User: The target is large ribosomal subunit protein uL18, or a domain of it: MRFQFKRRLSPRKRRHLRVRAKVFGTPERPRLNVFRSNKHIYAQIIDDTRGHTLVAASTLEKEVRERFPDPHPKIEEARIVGQVVGERALAKGITRVVFDRGGYKYHGRVKALADGARAAGLQF

The starting design is a 65-residue minibinder: SKEEAARLLRESYEETVAELRRAGAREFLLRQARDSYEFFLSQIPEAESVEYLNDILRAFAGRYQ

Folding the sequences together gives this model.
């Protein structure tokens, strides 16, 4: 462990963050969930009634990175992840989702991912 | 290592579940946390470097810290 307080949130802040997680996906309209780190962005489409992922895409995937233009700023990487997860969803008959921005603001890479998913044909 | 990353991810997940249960979180939130854990666990074999492994751990922890 490098720093104790850097690895632990206060109990109050942890409870607050958990209360904010309110989006629920169904089989008819599953949840498009986003995780963002400094270097990568991850998307998954989830049926919350069963608690499992239906499709996913991320910048960790070689197949996704092979689609990156040159140059590829983080915004464009995120757009492509959204496009890939959207294409995968449509291939499985998923056309409508509910977007879960995971506590991130709707701009930058998160917005770009959503734009890419819409461009692929997902409705939300 | 990938084995160490998987262990750390599991420890982070178990701590998250314990905290959610103490807060009285509804069952679907526990299922969402499990799904997130399983998703990131599935990404560890695809990681091409220690940097990618650290990013996986940070992404999970950042959601729940």
């Amino acid at each position: 462990m490098r720093f104790q307080f850097k690895r632990r949130l206060s109990p109050r802040k942890r409870r607050h963050l958990r209360v904010r997680a309110k989006v629920f996906g169904t089989p008819e309209r599953p949840r498009l969930n986003v995780f963002r780190s400094n270097k990568h962005i991850y998307a998954q489409i989830i049926d919350d009634t069963r608690g499992h992922t239906l499709v996913a895409a991320s910048t960790l995937e070689k197949e996704v990175r092979e689609r990156f233009p040159d140059p590829h700023p983080k915004i464009e990487e995120a757009r492509i992840v959204g496009q890939v997860v959207g294409e995968r969803a449509l291939a499985k008959g998923i056309t409508r989702v509910v977007f879960d921005r995971g506590g991130y603001k709707y701009h930058g890479r998160v917005k770009a991912l959503a734009d890419g998913a819409r461009a692929a044909g997902l409705q939300f | 290592s990938k084995e160490e990353a998987a262990r750390l991810l599991r420890e982070s997940y178990e701590e998250t579940v314990a905290e959610l249960r103490r807060a009285g979180a509804r069952e679907f939130l526990l299922r969402q946390a499990r799904d997130s854990y399983e998703f990131f666990l599935s990404q560890i074999p695809e990681a091409e470097s220690v940097e990618y492994l650290n990013d996986i751990l940070r992404a999970f922890a950042g959601r729940y810290q």

Where do they meet?

Model: Binder helices 2 and 3 lie across target strands bearing Phe35, Tyr42 and Ile46, with target Leu60 in a nearby loop. Helix 1 meets an arginine-rich target helix. All structures and binding outcomes here come from computation, not experiment.

User: Call the best design so far the parent sequence. If the first step mutates binder serine 36 to asparagine, would binding suffer?

Model: No, it is predicted to hold steady, so the parent sequence stays. Either side chain at this helix 2 position rests against target Phe35.

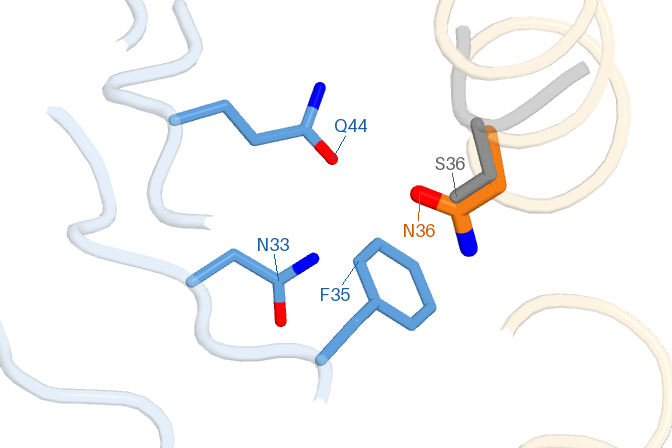
Serine 36 (gray) to asparagine (orange), with target Asn33, Phe35 and Gln44 (blue). Each close-up shows one of several predicted models, with close polar atoms joined by dashes; only those that persist from model to model count as bonds in the text.

User: Is the arginine 63 to isoleucine variant predicted to be the better binder?

Model: No, it is predicted worse, so Arg63 stays. From helix 3, the arginine hydrogen-bonds to target Asn33, touches Phe35 and forms a salt bridge with Asp100, though target Arg31 puts a like charge nearby. The variant cannot be placed reliably, so blaming lost contacts is an inference.

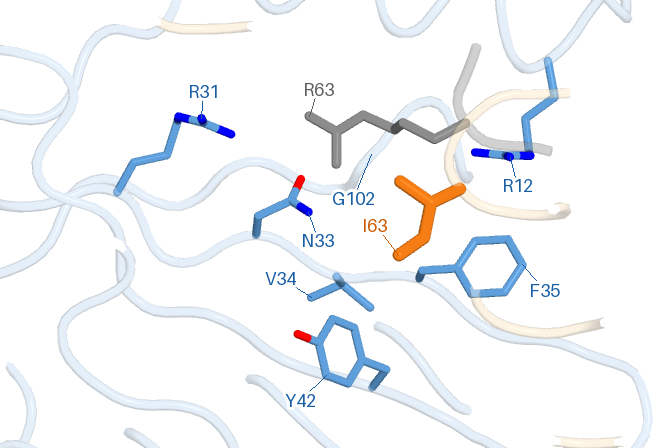
Arginine 63 to isoleucine, near target Arg31, Asn33 and Phe35.

User: Does serine 36 to aspartate make binding tighter?

Model: No, modelled binding is about as tight, and serine stays. Aspartate keeps the contact with target Phe35. Binder Asp35 loses its hydrogen bonds to target Gln44 and Thr53, while binder Arg31 gains contact with target Gly51.

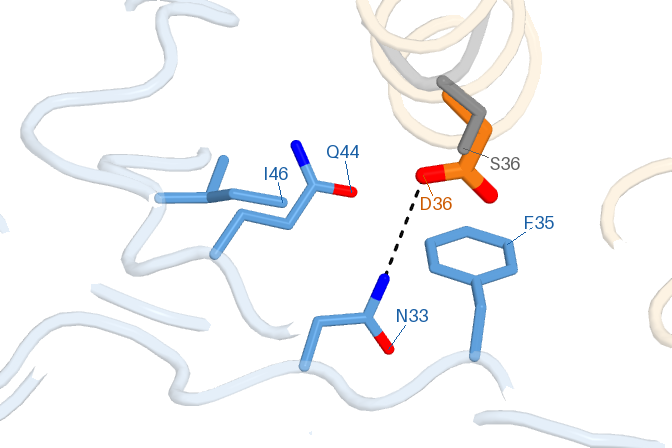
Serine 36 to aspartate, beside target Phe35, Gln44 and Ile46.

User: Is aspartate 55 to alanine bad news for binding?

Model: Yes, predicted binding weakens, and the mutation is dropped. Asp55, in helix 3, hydrogen-bonds to target Ser37 and Tyr42 and lies against His40. Alanine's methyl group cannot make those bonds, which may be why no dependable binding arrangement emerges.

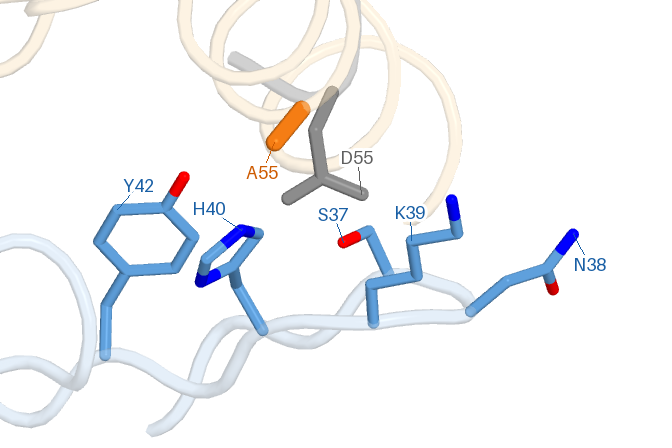
Aspartate 55 to alanine, with target Ser37, His40 and Tyr42.

User: How does glutamate 15 to aspartate, plus aspartate 55 to proline, stack up against the parent sequence?

Model: It is predicted to fall behind, so neither is kept. Glu15, in helix 1, has no steady target contact, while proline removes Asp55's hydrogen-bonding group and may distort helix 3. The variant's placement is uncertain, and the two effects cannot be separated.

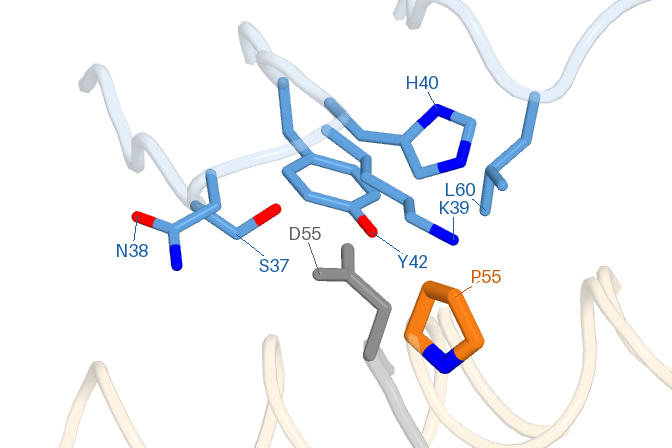
Aspartate 55 to proline, near target Ser37, His40 and Tyr42.

User: If the next step changes glutamate 46 to leucine, would binding suffer?

Model: No, predicted binding improves greatly, and Leu46 enters the parent sequence. Glutamate at this helix 2 position has no lasting partner, whereas leucine meets target Leu60, plausibly extending the hydrophobic interface. Binder Phe39 also gains contact with target Phe35, and binder Gln43 with target Tyr42.

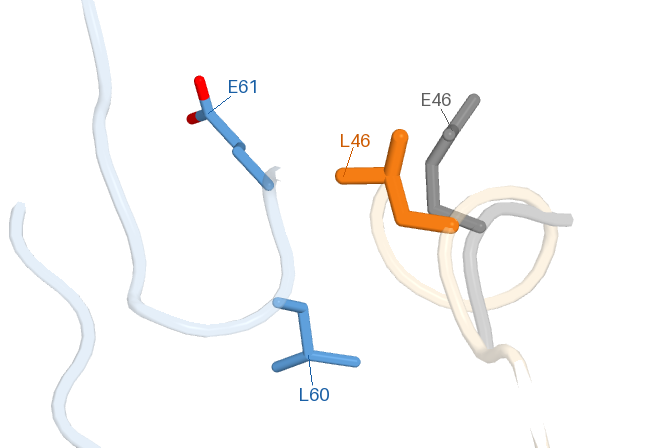
Glutamate 46 to leucine, beside target Leu60 and Glu61.

User: Is the arginine 63 to glutamate variant predicted to bind better?

Model: No, it is predicted far worse and is discarded. Arginine's hydrogen bonds to target Asn33 and the Val34 backbone disappear, as does its salt bridge with Asp100, which might repel glutamate. The binder shifts, and Glu63, still touching target Phe35, pairs with Arg20 and bonds through its own backbone to Lys13.

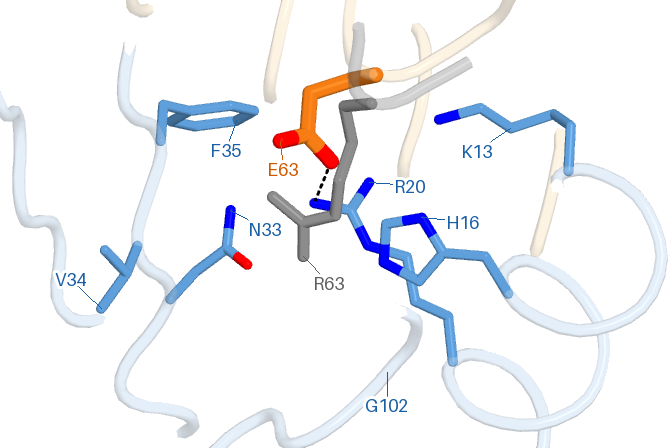
Arginine 63 to glutamate, with target Lys13, Arg20, Asn33 and Phe35.

User: Does alanine 47 to methionine, with aspartate 55 to methionine, give tighter binding?

Model: No, computed binding is far weaker, and neither is kept. Loop residue Ala47 has no regular target contact, and methionine cannot reproduce Asp55's hydrogen bonds. Without a trustworthy model of the complex, or either mutation alone, the cause stays open.

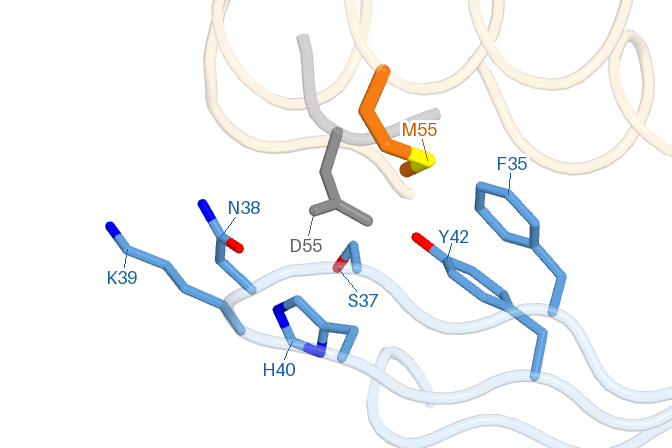
Aspartate 55 to methionine, near target Ser37, His40 and Tyr42.

User: Is aspartate 35 to threonine bad news?

Model: No, the prediction is good news, and Thr35 joins the parent sequence. In helix 2, aspartate hydrogen-bonds to target Gln44 and Thr53. Threonine instead bonds to the target's Gly51 backbone and touches Ile46, which may suit its methyl group. The binder also shifts: its Tyr52 reaches target Arg65, while its Phe28 and Leu29 leave target Ala21.

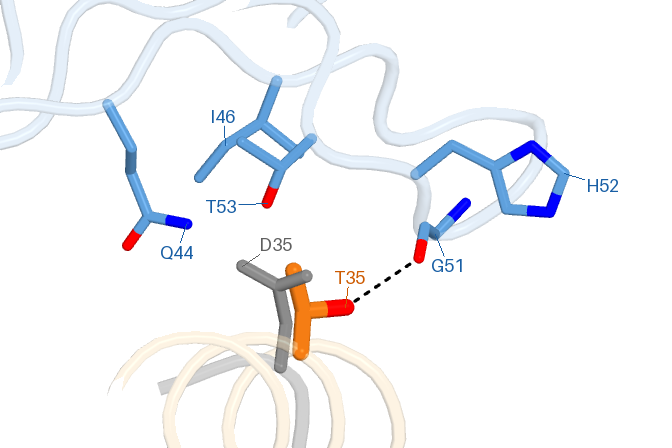
Aspartate 35 to threonine, among target Gln44, Ile46, Gly51 and Thr53.

User: How does glycine 24 to glutamate compare with the parent sequence?

Model: It trails in predicted binding, so glycine stays. This loop glycine has no stable target contact, and glutamate only grazes target Arg18. The binder moves, gaining contacts with target Leu60 and Lys39 but parting its Tyr52 from target Arg65. The contacts give no clear explanation; perhaps the loop needs glycine's flexibility.

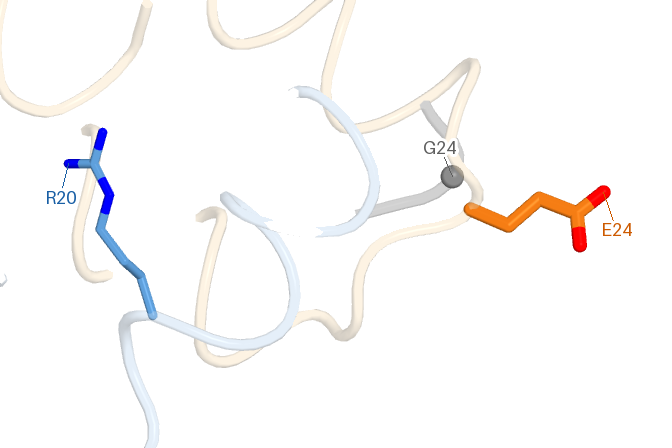
Glycine 24 to glutamate, with target Arg20.

User: Would binding suffer with both arginine 63 to isoleucine and tyrosine 64 to proline?

Model: No, it is expected to hold steady, leaving the parent sequence unchanged. In helix 3, Ile63 gives up arginine's hydrogen bonds and merely brushes target Arg8 and Leu9, while Pro64 loses tyrosine's backbone bond to target Lys13. The binder resettles, with new contacts to target Phe3, Arg20 and Ala21 that may compensate.

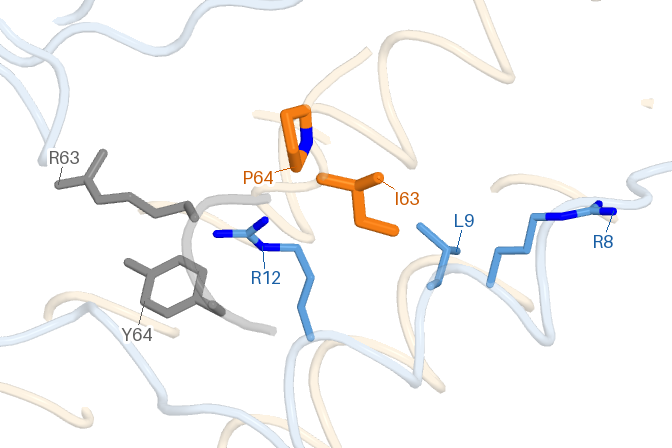
Arginine 63 to isoleucine and tyrosine 64 to proline, with the old binder overlaid on the new pose near target Arg8, Leu9 and Arg12.

User: Is a variant combining serine 36 to asparagine with alanine 59 to valine predicted to be the better binder?

Model: Yes, it is predicted better, and both carry forward. Position 36 still touches target Phe35. In helix 3, Ala59 contacts target Tyr42, whereas the larger valine reaches Phe35. Asn36 alone is neutral in an earlier parent sequence, which points toward valine's packing, though valine is never tested alone.

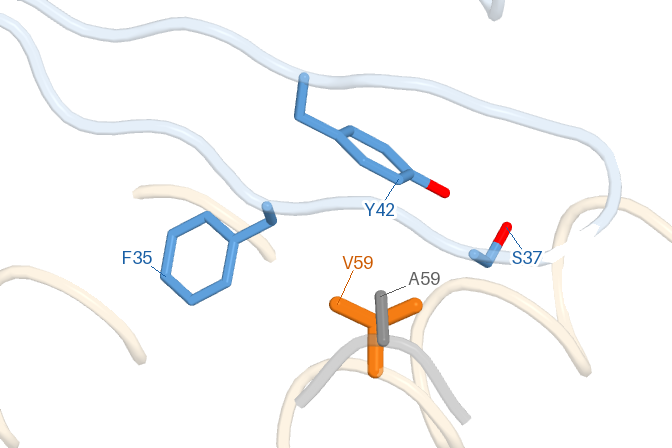
Alanine 59 to valine, with target Phe35, Ser37 and Tyr42.

User: Does threonine 35 to glutamine, plus glutamine 43 to tryptophan, tighten binding?

Model: No, modelled binding is less tight, and both helix 2 mutations are dropped. Gln35 loses threonine's bond to the target Gly51 backbone. Trp43 keeps contact with target Tyr42 and spreads over Ala57, Leu60 and Glu61, but loses glutamine's bond to Ser58. The binder shifts, and its Leu46 leaves target Leu60. Either mutation could be responsible.

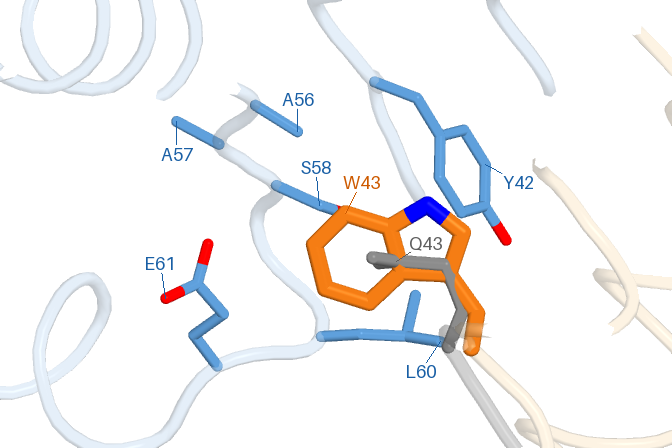
Glutamine 43 to tryptophan, beside target Tyr42, Ser58 and Leu60.

User: Is phenylalanine 28 to leucine bad news for binding?

Model: No, it is good news for predicted binding, and Leu28 is kept. Phenylalanine in this helix 2 position touches target Phe24 and Asp48. Leucine retains Phe24 and trades the charged Asp48 for Ala21, perhaps a better nonpolar fit. Binder Leu29 also gains contact with target Leu17.

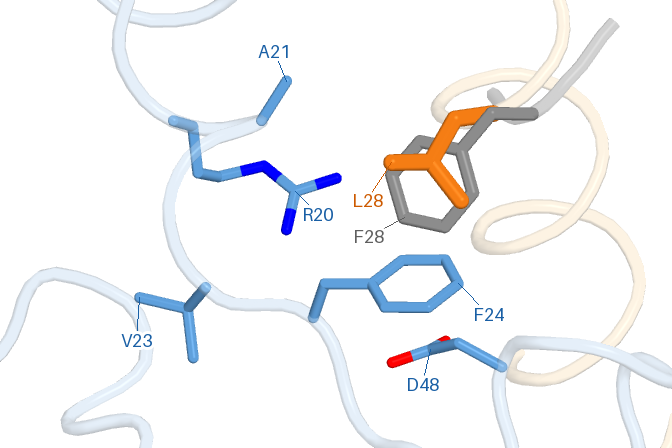
Phenylalanine 28 to leucine, near target Ala21, Phe24 and Asp48.

User: How does phenylalanine 40 to arginine stack up?

Model: Far behind in the prediction, so Phe40 stays. From helix 2, its ring lies against target Phe35 and Tyr42. Arginine keeps only Phe35, and its charge probably suits this patch poorly. The binder shifts, gaining contacts with target Phe3 but losing others with Leu17 and Lys13.

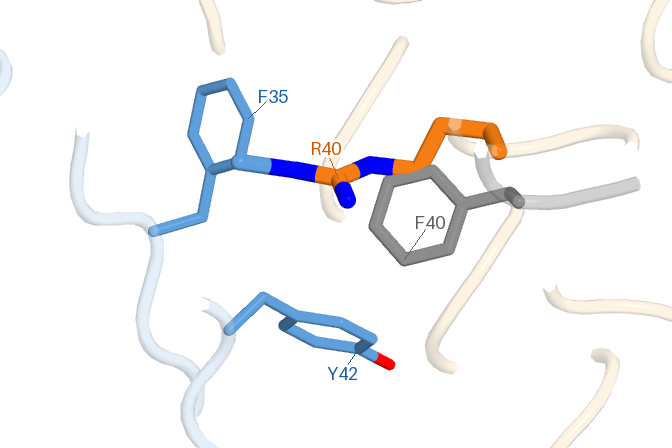
Phenylalanine 40 to arginine, with target Phe35 and Tyr42.

User: If a step changes glutamate 19 to glutamine, would binding suffer?

Model: No, computed binding holds steady, and Glu19 stays. Both helix 1 side chains only skim target Arg7 and Arg8, with glutamine also brushing Leu9, so the charge seems to matter little. Binder Gln65 loses its backbone bond to target Lys13.

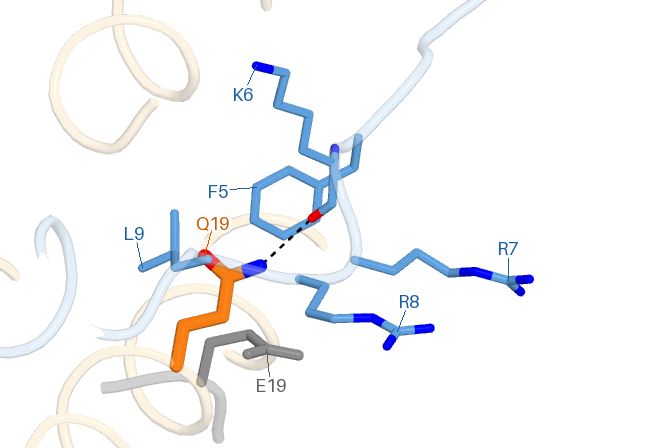
Glutamate 19 to glutamine, near target Arg7, Arg8 and Leu9.

User: Is the glutamine 65 to alanine variant predicted to bind better?

Model: No, it is predicted comparable and is not adopted. The binder's last residue loses its backbone hydrogen bond to target Lys13, suggesting that bond contributes little.

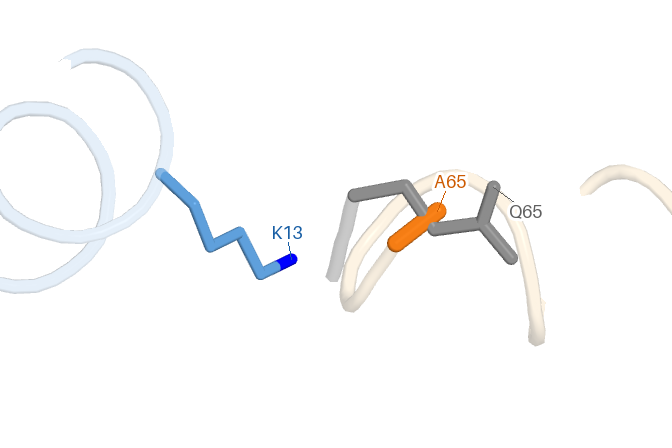
Glutamine 65 to alanine, with target Lys13.

User: Does the glutamate 48 to glutamine variant bind more tightly than the parent sequence?

Model: No, about as tightly in the model, so Glu48 stays. This loop residue's salt bridge with target Arg65 becomes a hydrogen bond, apparently an adequate substitute. Binder Leu29 also picks up target Ala21.

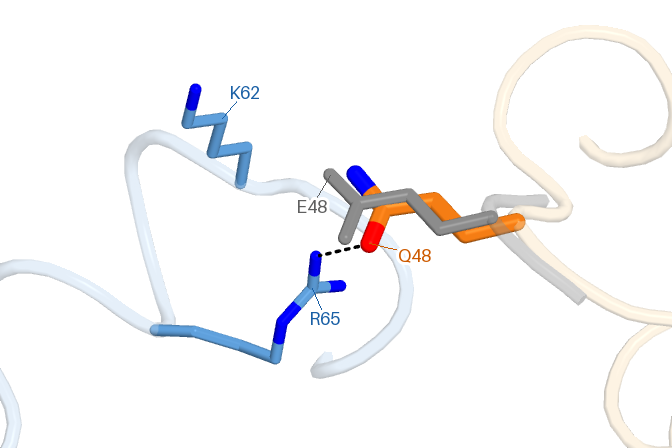
Glutamate 48 to glutamine, beside target Lys62 and Arg65.

User: Is aspartate 55 to arginine bad news?

Model: Yes, predicted binding is far worse, and Asp55 stays. Arginine still touches target His40 but loses the hydrogen bonds to Ser37 and Tyr42. It also brings positive charge close to target Lys39, probably adding repulsion.

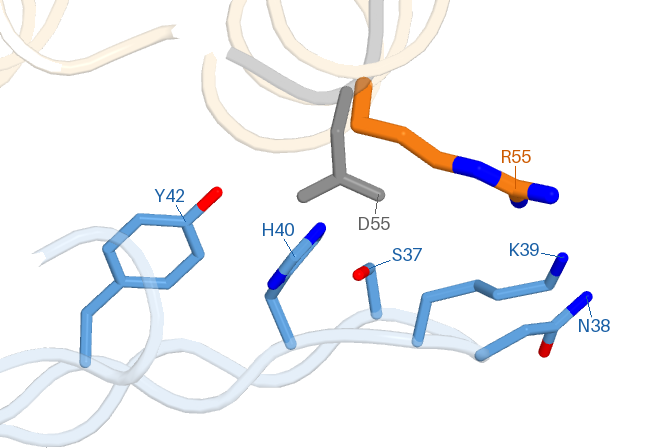
Aspartate 55 to arginine, with target Ser37, Lys39, His40 and Tyr42.

User: Which design ranks best overall?

Model: The best predicted binder is: SKEEAARLLRESYEETVAELRRAGARELLLRQARTNYEFFLSQIPLAESVEYLNDILRVFAGRYQ

It carries phenylalanine 28 to leucine, aspartate 35 to threonine, serine 36 to asparagine, glutamate 46 to leucine and alanine 59 to valine. Its interface is modelled confidently, and its predicted binding is far better than the starting design's.

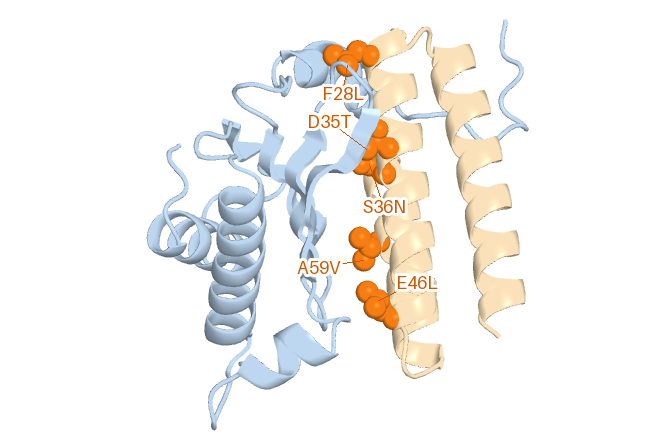
The final complex, with the target pale blue, the binder pale orange and side chains that differ from the start as orange spheres.

User: What does this target want from a binder?

Model: The predictions favor hydrophobic cover for target Phe35 and Tyr42, supplied by binder Phe39, Phe40 and Val59. Around it, they favor Leu46 against target Leu60, Leu28 against target Ala21 and Phe24, and Thr35 touching target Ile46 while bonding to the Gly51 backbone.

Among the binder's charged residues, they favor Asp55, which bonds to target Ser37 and Tyr42; every variant replacing it ranks lower. Arg63 is preferred over either single substitution, although a repositioned double mutant does about as well without it. Binder positions 19, 36, 48 and 65 tolerate the changes tried.

The predictions argue against arginine at binder positions 40 and 55, and glutamate at 24 and 63. They also caution against judging by contact area alone, since the double mutant carrying the wide-reaching Trp43 ranks below its parent sequence.